# A helical minibinder against a TetR family regulator

A tryptophan on a loop is the landmark of this site on a TetR family transcriptional regulator from Pseudonocardia. Beside it runs a helical surface of mostly small or aliphatic side chains, with a valine-bearing loop at the other end. The starting design, an 88-residue minibinder, laid its second and third helices across that surface.

Target sequence: MARKRGERVRAILATAADLLGERGYAGVNLEDVAERLDVTKGSLYYYFASKDELVTAAIEALGAEWTDRLEALPAHGPPTERLRALLREHIRIAVREHPAALRLFLVPDEWPEPQRDRIKALRHRHDAVFRAVVEEGARTGEFAVVAVDPTLQVLHAGMSQAPLWVRTDREIEQLTETLLKLVAATA

Starting binder: SKSFAEVLRDLKDELEDAGDELNDDDDGSEPEIQVKLFVYMVKDIVKNADDDDDDDDDDDYEEAIVEELEKFQRIIKKNIRENARRRR

The predicted pose of the binder on its target:
Amino acid sequence: MARKRGERVRAILATAADLLGERGYAGVNLEDVAERLDVTKGSLYYYFASKDELVTAAIEALGAEWTDRLEALPAHGPPTERLRALLREHIRIAVREHPAALRLFLVPDEWPEPQRDRIKALRHRHDAVFRAVVEEGARTGEFAVVAVDPTLQVLHAGMSQAPLWVRTDREIEQLTETLLKLVAATA
Amino acid sequence: SKSFAEVLRDLKDELEDAGDELNDDDDGSEPEIQVKLFVYMVKDIVKNADDDDDDDDDDDYEEAIVEELEKFQRIIKKNIRENARRRR
Repeated sequence: MARKRGERVRAILATAADLLGERGYAGVNLEDVAERLDVTKGSLYYYFASKDELVTAAIEALGAEWTDRLEALPAHGPPTERLRALLREHIRIAVREHPAALRLFLVPDEWPEPQRDRIKALRHRHDAVFRAVVEEGARTGEFAVVAVDPTLQVLHAGMSQAPLWVRTDREIEQLTETLLKLVAATA
Repeated sequence: SKSFAEVLRDLKDELEDAGDELNDDDDGSEPEIQVKLFVYMVKDIVKNADDDDDDDDDDDYEEAIVEELEKFQRIIKKNIRENARRRR
């Protein structure tokens, strides 16, 4: 009983996430989600009170999955290698899997107004994975950063537009290495 | 005195000017990618500047952003110059 409801909820959220990736926030509507799942719009209201709740839940599910995948990367070794792995996987997911989710993380005005604080909290929780590595590299002297949180903002700003112009694995690697140069201990 | 947004836009404009020698047949080159990346970084940071008023010392935070971007700009300008020298 509870397992079947959880499977239905995940299917609805996955469908909403696909539509977000295809059409952006404005292009997601309950009718299209219902059509893709071969259900009525009314049956979606059983799970989600509004488009905004559906979209927010889809973003939260994507963010949780994204964070889980980054946390599964090796947590040992030099900060540079750990940051490289984080940047590469983050960019790859944004380019290959969920480009709309990255836009929603990075452009607050596109977020649903009633749920904006939830989206900001999700962004903060996602950033914590990167923060841990940048803090360690700064503490040990492996990274030359002015300050940790400003550096995180610059790194995420660099990744936010990757889906617009990054296409190939080579370009993912080039962007990753370019961002690493930003934190490198050099003159 | 320039605002934070004006300082960032000036850095972007300066780098775009340096990148003009790349616009002929350098589509997809490393220096062109870096200039494009810098332009997008500045646009994103300027757009989000009004949303982060919760910090205790906004001037220090913004100054740190400028310093990080100045460092990055110097790296990109060096790469542009190196690319131009390889053509001669």

All structures and effects on binding here are computed estimates, presumably sensible but not measured. Each step made a few swaps in the best binder so far, the working design, and was compared with it. Residues mentioned with numbers above 100 belong to the target, and the rest to the binder.

## The two contact helices

The first step, E30W/N48L/L69M, left predicted binding essentially unchanged. Binder Glu30 gave up its salt bridge to target Lys181, while the tryptophan settled against Gln174, Leu175 and Thr178, perhaps an even trade. Position 48 stayed peripheral, and Met69 met Val154 as the leucine had. The starting binder remained the working design.

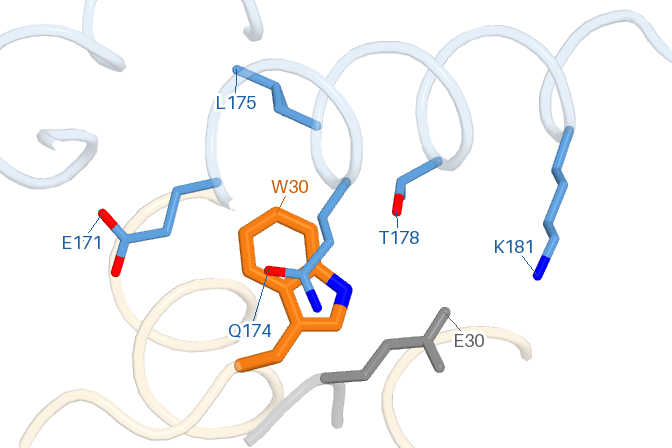
E30W near target Gln174, Leu175, Thr178 and Lys181, with the old side chain gray, the new one orange and target residues blue. Each close-up shows one of several predicted models, with close polar atoms joined by dashes; the text counts only contacts that most of the models share.

Y61N/E68D/I75V was expected to reduce affinity and was dropped. Binder Tyr61 had covered Asp149, Pro150 and Gln153, hydrogen bonding to the last, whereas asparagine reached only Pro150. Glu68 had hydrogen bonded to the Val146 backbone and Thr151, and aspartate, one carbon shorter, made neither bond. Position 75 had little contact to lose, so the other two shortenings were the likelier causes.

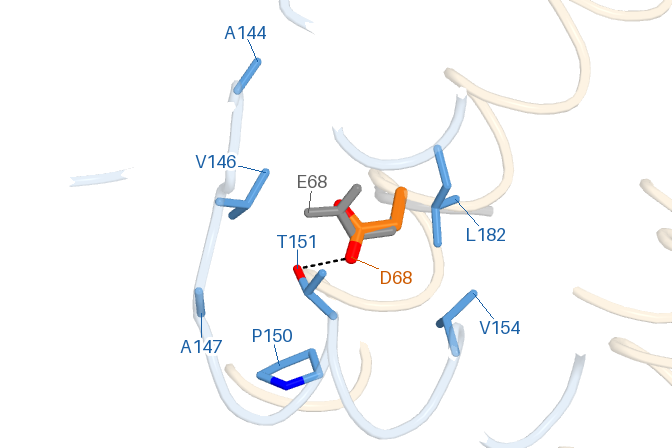
E68D beside target Val146, Pro150 and Thr151.

I33T/F72K brought a large predicted loss, and the binder could no longer be placed reliably. Its Ile33 had rested against Trp165, and Phe72 against Thr178 and Leu182. Both swaps put polar groups at hydrophobic contacts, where shedding water probably cost more than it returned.

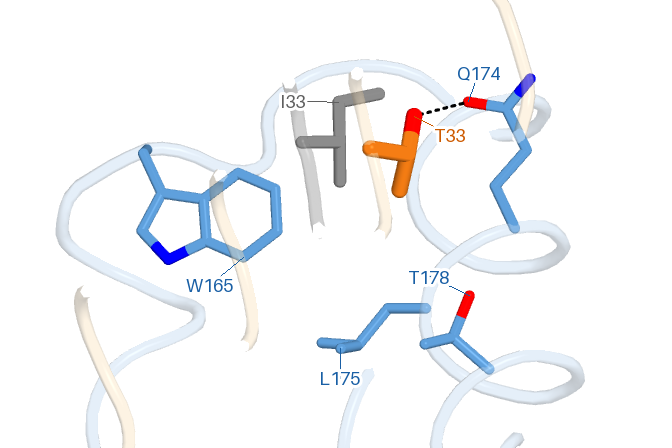
I33T with target Trp165, Gln174, Leu175 and Thr178.

With D44I/L69Y, predicted binding also fell sharply, leaving no trustworthy arrangement. Binder Asp44 had lain against Ala157, and Leu69 against Val154. Methionine had been accommodated at 69, but a rigid tyrosine may have been too bulky. Losing the carboxylate at 44 could equally have been responsible.

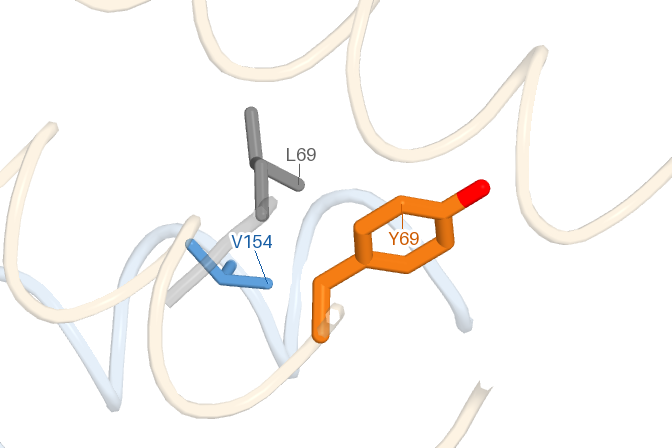
L69Y near target Val154, with the variant laid onto the earlier pose.

## The Val146 loop and the Pro150 patch

A64Y/K71F was predicted to be harmless, though no improvement, and was not kept. The tyrosine added Ala147 to the alanine's contacts with Val146 and Pro150. Binder Lys71 had hydrogen bonded to the backbones of Ala144 and Leu182, while phenylalanine only grazed Lys181 and Leu182. Either the changes offset each other or neither mattered much.

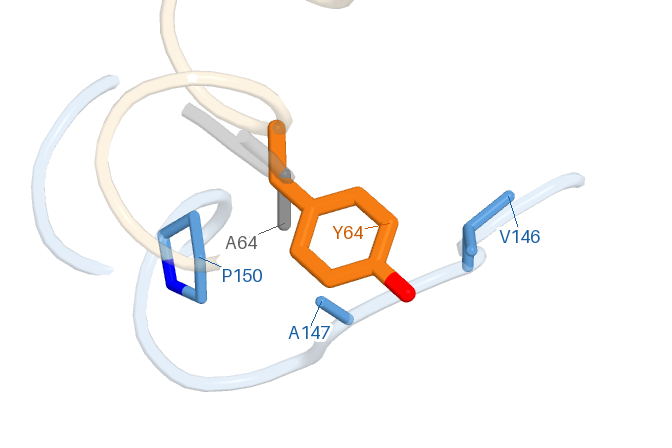
A64Y against target Val146, Ala147 and Pro150.

The K36E/Y61K variant was predicted to bind much more weakly. Binder Glu36 kept the lysine's contact with Trp165 and added a hydrogen bond, but Lys61 found no lasting partner on the patch the tyrosine had covered. Met41 and Ile45 also lost their hold on Ala157, despite some new contacts along the third helix. As with asparagine, removing the ring at 61 looked costly.

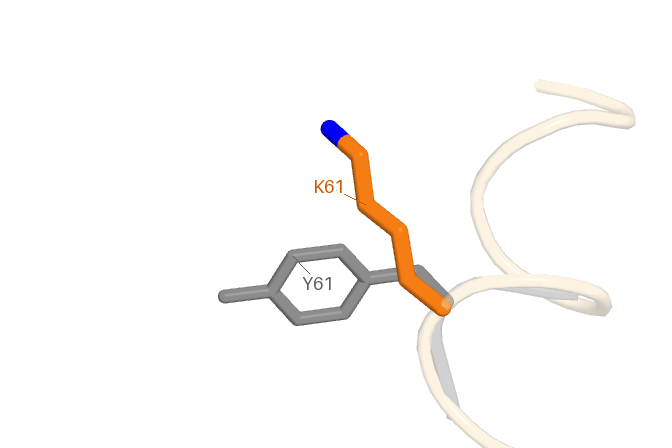
Y61K, with the old binder laid onto the new pose and no target residue close enough to draw.

I45F/N48R/F72M gave a predicted loss. Binder Ile45 had fitted against Val154 and Ala157, but phenylalanine merely brushed Gln153, suggesting that the ring did not fit there. Arg48 remained marginal. Met72 moved to Val154, abandoning the phenylalanine's contacts with Thr178 and Leu182.

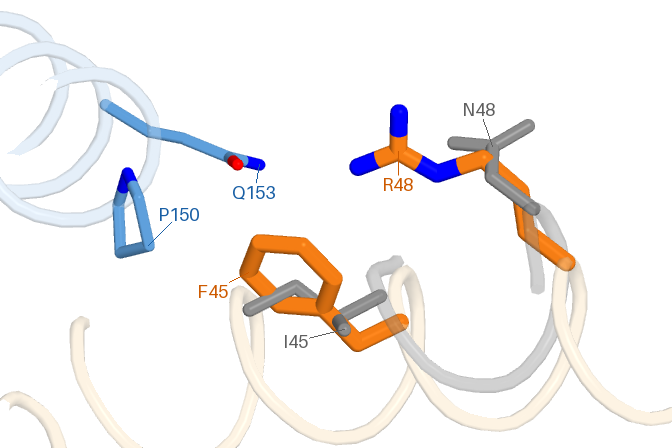
I45F and N48R near target Pro150 and Gln153, with the old binder laid onto the new pose.

Q34V/D51S/E68L was expected to reduce affinity greatly. Leucine at 68 touched Thr151 and Val154 but could not replace the glutamate's hydrogen bonds. Ser51 lost the aspartate's contact with Pro108, and Val34 lost the glutamine's faint ones. The binder shifted, taking Ile33 off Trp165. Together with the aspartate variant, this suggested that position 68 needed both reach and a hydrogen bond acceptor.

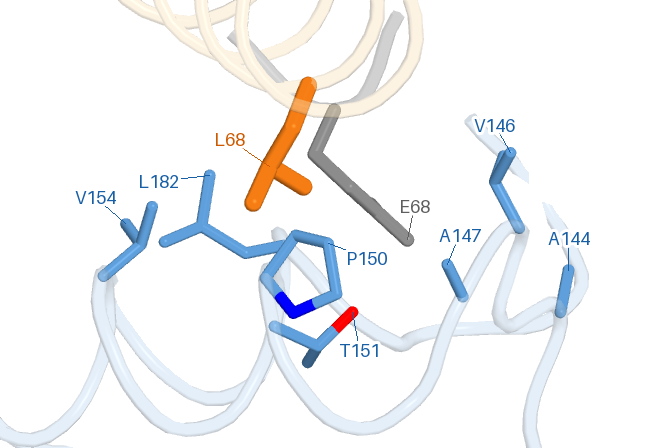
E68L among target Val146, Thr151 and Val154.

## From Val154 to Trp165

Y40F/D44P/L69I was predicted to be very harmful, and no dependable complex emerged. Binder Tyr40 had lain against Gln161 and Trp165, and phenylalanine removed only its hydroxyl. Proline at 44 was the stronger suspect, since it breaks backbone hydrogen bonding within a helix, although the branched Ile69 may also have fitted poorly beside Val154.

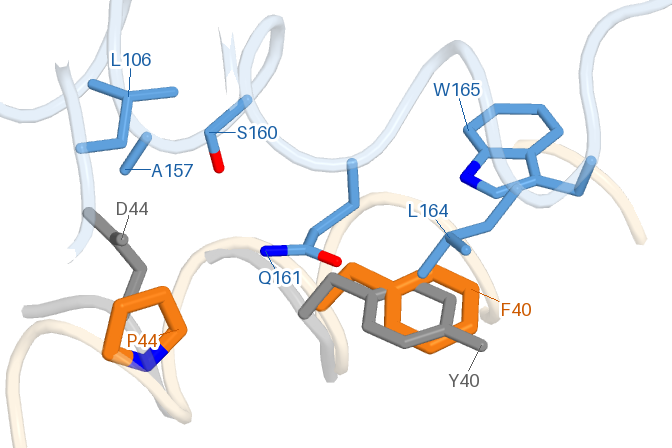
Y40F and D44P near target Ala157, Ser160, Gln161 and Trp165, with the variant laid onto the earlier pose.

I33V/I45L/N83T was expected to enhance affinity and became the working design. Binder Val33 kept Trp165 and added Gln174. Leu45 kept Ala157 and exchanged Val154 for Gln153, while position 83 stayed clear of the target. These modest changes of hydrophobic shape may have seated the second helix better, though no single swap could be credited.

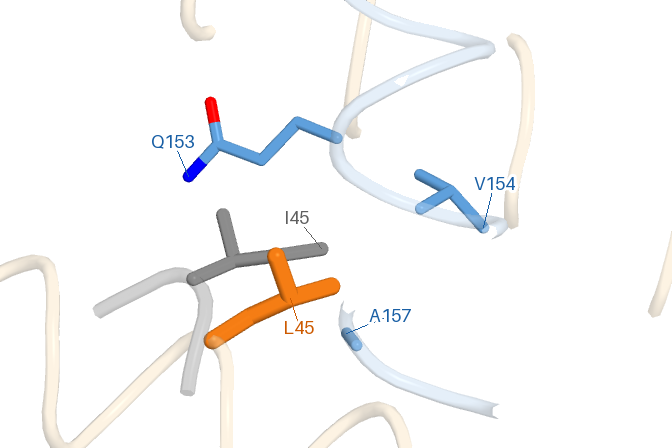
I45L beside target Gln153, Val154 and Ala157.

M41K/I65V/E68K produced a large predicted loss, with the binder's position left uncertain. Its Met41 had covered Val154 and Gly158, a nonpolar spot ill suited to a charge. Valine shortened the side chain facing Pro150 and Val154, and lysine at 68 could not accept the glutamate's hydrogen bond from the Val146 backbone.

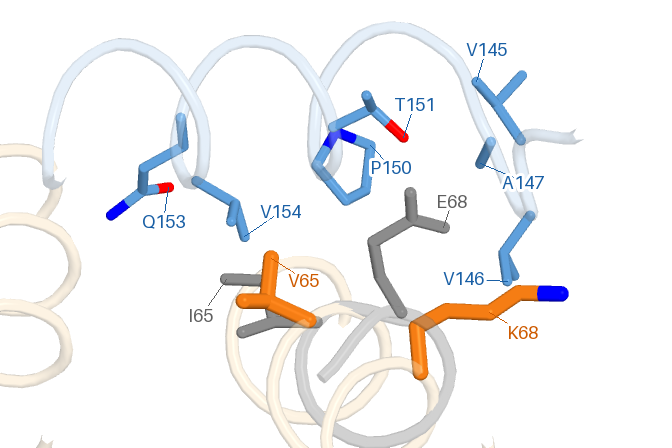
E68K and I65V near target Val146, Pro150, Thr151 and Val154, with the variant laid onto the earlier pose.

After V33Y/E67W, predicted binding was reduced. Binder Tyr33 kept the valine's partners and added Leu175, but Trp67 lost the glutamate's contact with Val146, and neighboring Glu68 no longer lay against that valine either. The extra aromatic surface at 33 apparently did not make up for a looser grip on the loop.

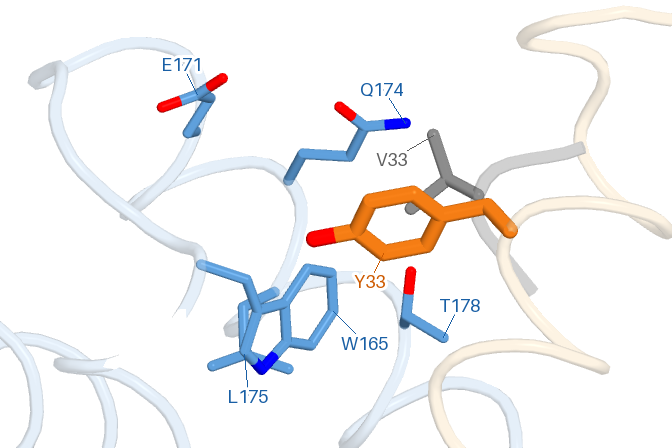
V33Y with target Trp165, Gln174 and Leu175.

L37D/D44V/I76Y was predicted to weaken binding severely and yielded no credible placement. In the working design, binder Leu37 sat among Gly158, Trp165, Leu175, Thr178 and Leu179, where a carboxylate would be buried with little compensation. Asp44 hydrogen bonded to Ser160 and Gln161, which a valine side chain cannot do. Position 76 had been away from the interface.

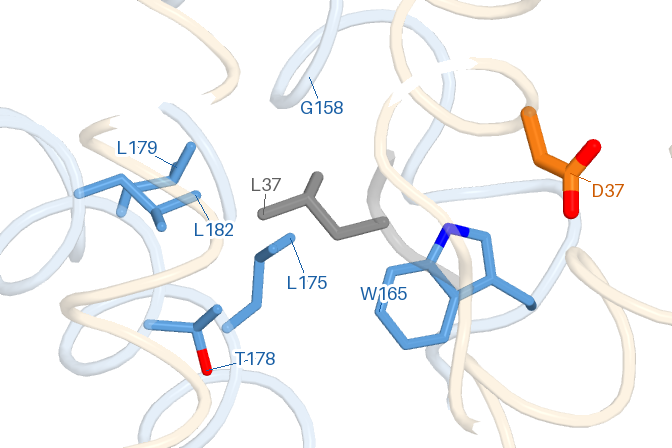
L37D among target Gly158, Trp165, Leu175, Thr178 and Leu179, with the variant laid onto the earlier pose.

For E30R/V33K/Y40E, the predicted loss was large. Binder Arg30 put a positive charge beside Lys181 in place of a salt bridge, probably a harsher change than the earlier neutral tryptophan. Lys33 stayed on Trp165 and paired with Glu171, but Glu40 kept only Gln161, losing the tyrosine's contacts with Leu164 and Trp165. Leu37 also slipped off Thr178 and Leu179.

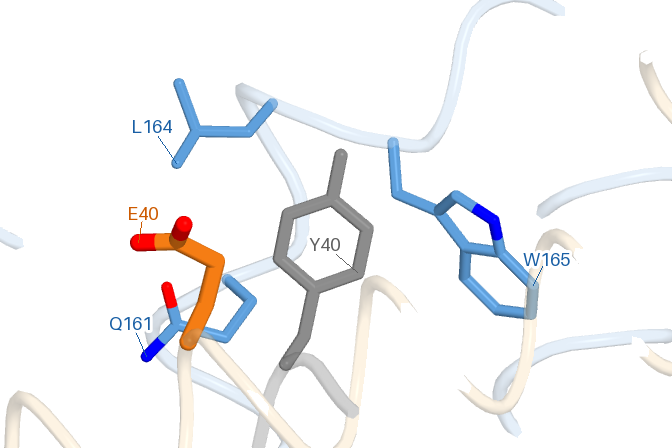
Y40E near target Gln161, Leu164 and Trp165.

M41G/L45M/I75L was likewise predicted to bind far more weakly. Glycine removed the side chain that had covered Val154 and Gly158, and may have loosened the helix too. Binder Met45 kept Gln153 but not Ala157, and Asp44 lost both Ala157 and its bond to Ser160. Leu75 picked up Ala185, seemingly small recompense for a hollowed center.

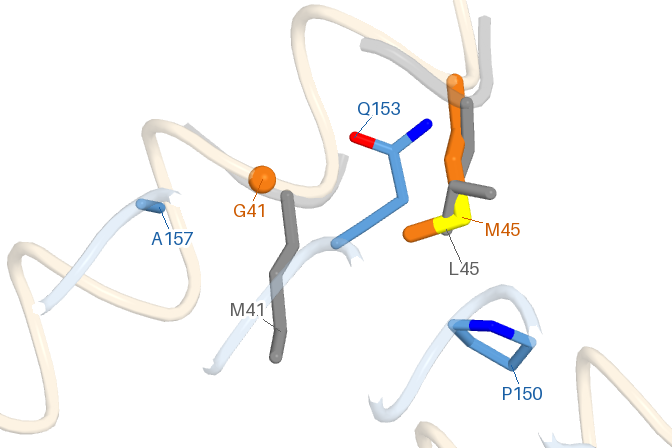
L45M and M41G near target Pro150, Gln153 and Ala157, with the old binder laid onto the new pose.

## The flanks and center of the site

Q34A/Y61F gave a predicted gain and was carried forward as the working design. Binder Phe61 covered Asp149, Pro150 and Gln153 without the tyrosine's hydrogen bond, so the ring appeared to matter more than the hydroxyl. Ala34 had less contact with Thr178 than the glutamine, and Phe72 gained Lys181. Alanine's preference for helices may have helped, but the contacts alone did not explain the gain.

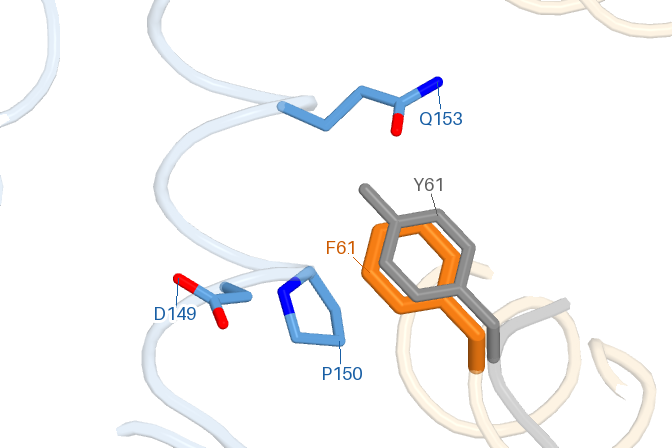
Y61F against target Asp149, Pro150 and Gln153.

M41I/I65T was predicted to be harmful and was set aside. Binder Ile41 kept Val154 and Gly158 and added Ala157, though Asp44 lost its bond to Ser160. The smaller, more polar Thr65 only skimmed Pro150 and Val154, where isoleucine had sat firmly. New contacts from Glu68, Leu69 and Ile75 apparently did not offset these losses.

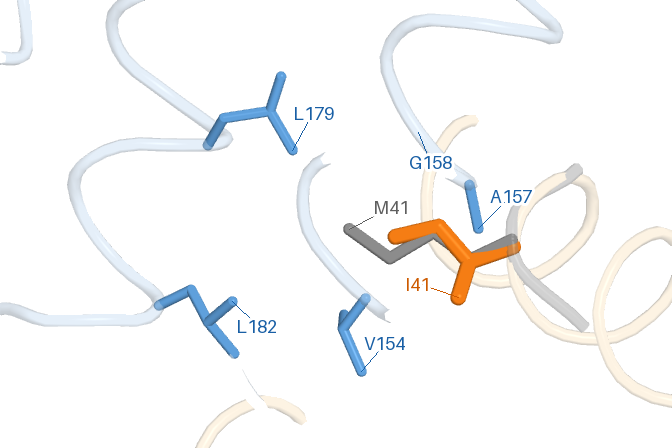
M41I with target Val154, Ala157 and Gly158.

V33S/K71I was expected to reduce affinity substantially. Binder Ser33 still touched Trp165 but lost Gln174, as did the Gly28 backbone, which had hydrogen bonded to it. Ile71 gave up the lysine's bond to the Ala144 backbone, while Glu68 lost Val145 and Phe72 lost Lys181. Since the earlier variant with phenylalanine at 71 had held level, the serine was the likelier cause, though this was not isolated.

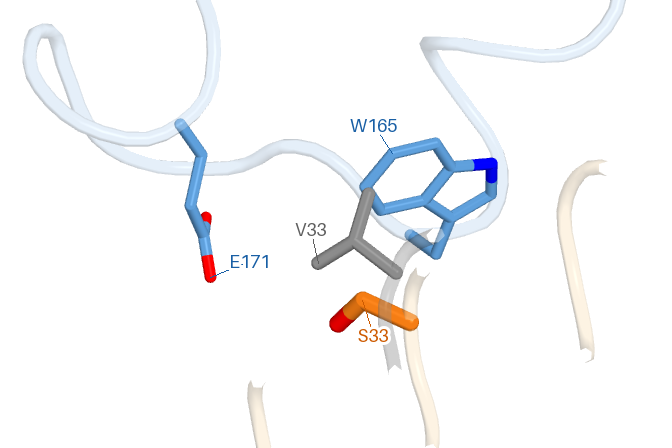
V33S near target Trp165 and Glu171, with the old binder laid onto the new pose.

## The interface as a whole

The best design carried I33V/Q34A/I45L/Y61F/N83T. It was predicted to bind much more tightly than the starting binder, with a confidently modelled interface.

Final binder: SKSFAEVLRDLKDELEDAGDELNDDDDGSEPEVAVKLFVYMVKDLVKNADDDDDDDDDDDFEEAIVEELEKFQRIIKKNIRETARRRR

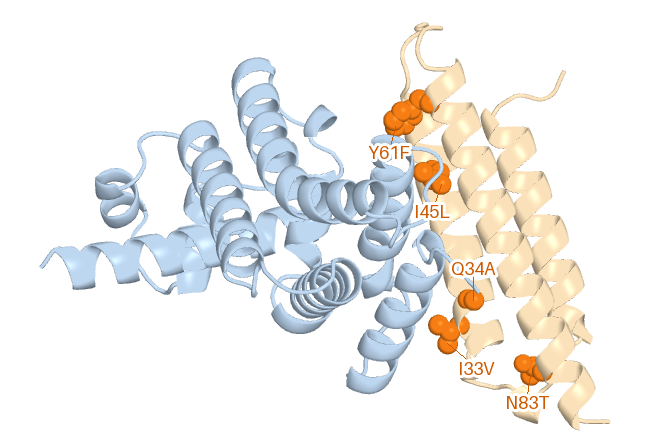
The final complex, with the target pale blue, the binder pale orange and side chains that differ from the start as orange spheres.

Because swaps always came in groups, preferences at single positions remain inferences. On the second helix, the predictions favored a compact hydrophobic residue at 33 and tyrosine at 40 around target Trp165, leucine at 37 against Leu175 and Leu179, methionine at 41 over Val154 and Gly158, and leucine at 45 beside Ala157. On the third, they favored an aromatic ring at 61 and isoleucine at 65 around Pro150, with phenylalanine at 72 against Leu182.

The favored polar anchors were binder Asp44, bonding to target Ser160 and Gln161, and Glu68, reaching the Val146 backbone and Thr151. Every variant replacing either fared worse. The bonds made by Glu30 and Lys71 seemed more negotiable.

The predictions argued against charged or small polar side chains at the hydrophobic contacts, proline or glycine within the second helix, a bulky ring at 45, and a positive charge facing Lys181. What they favored was a closely fitted hydrophobic face, adjusted by small changes of shape, with its two acidic anchors intact.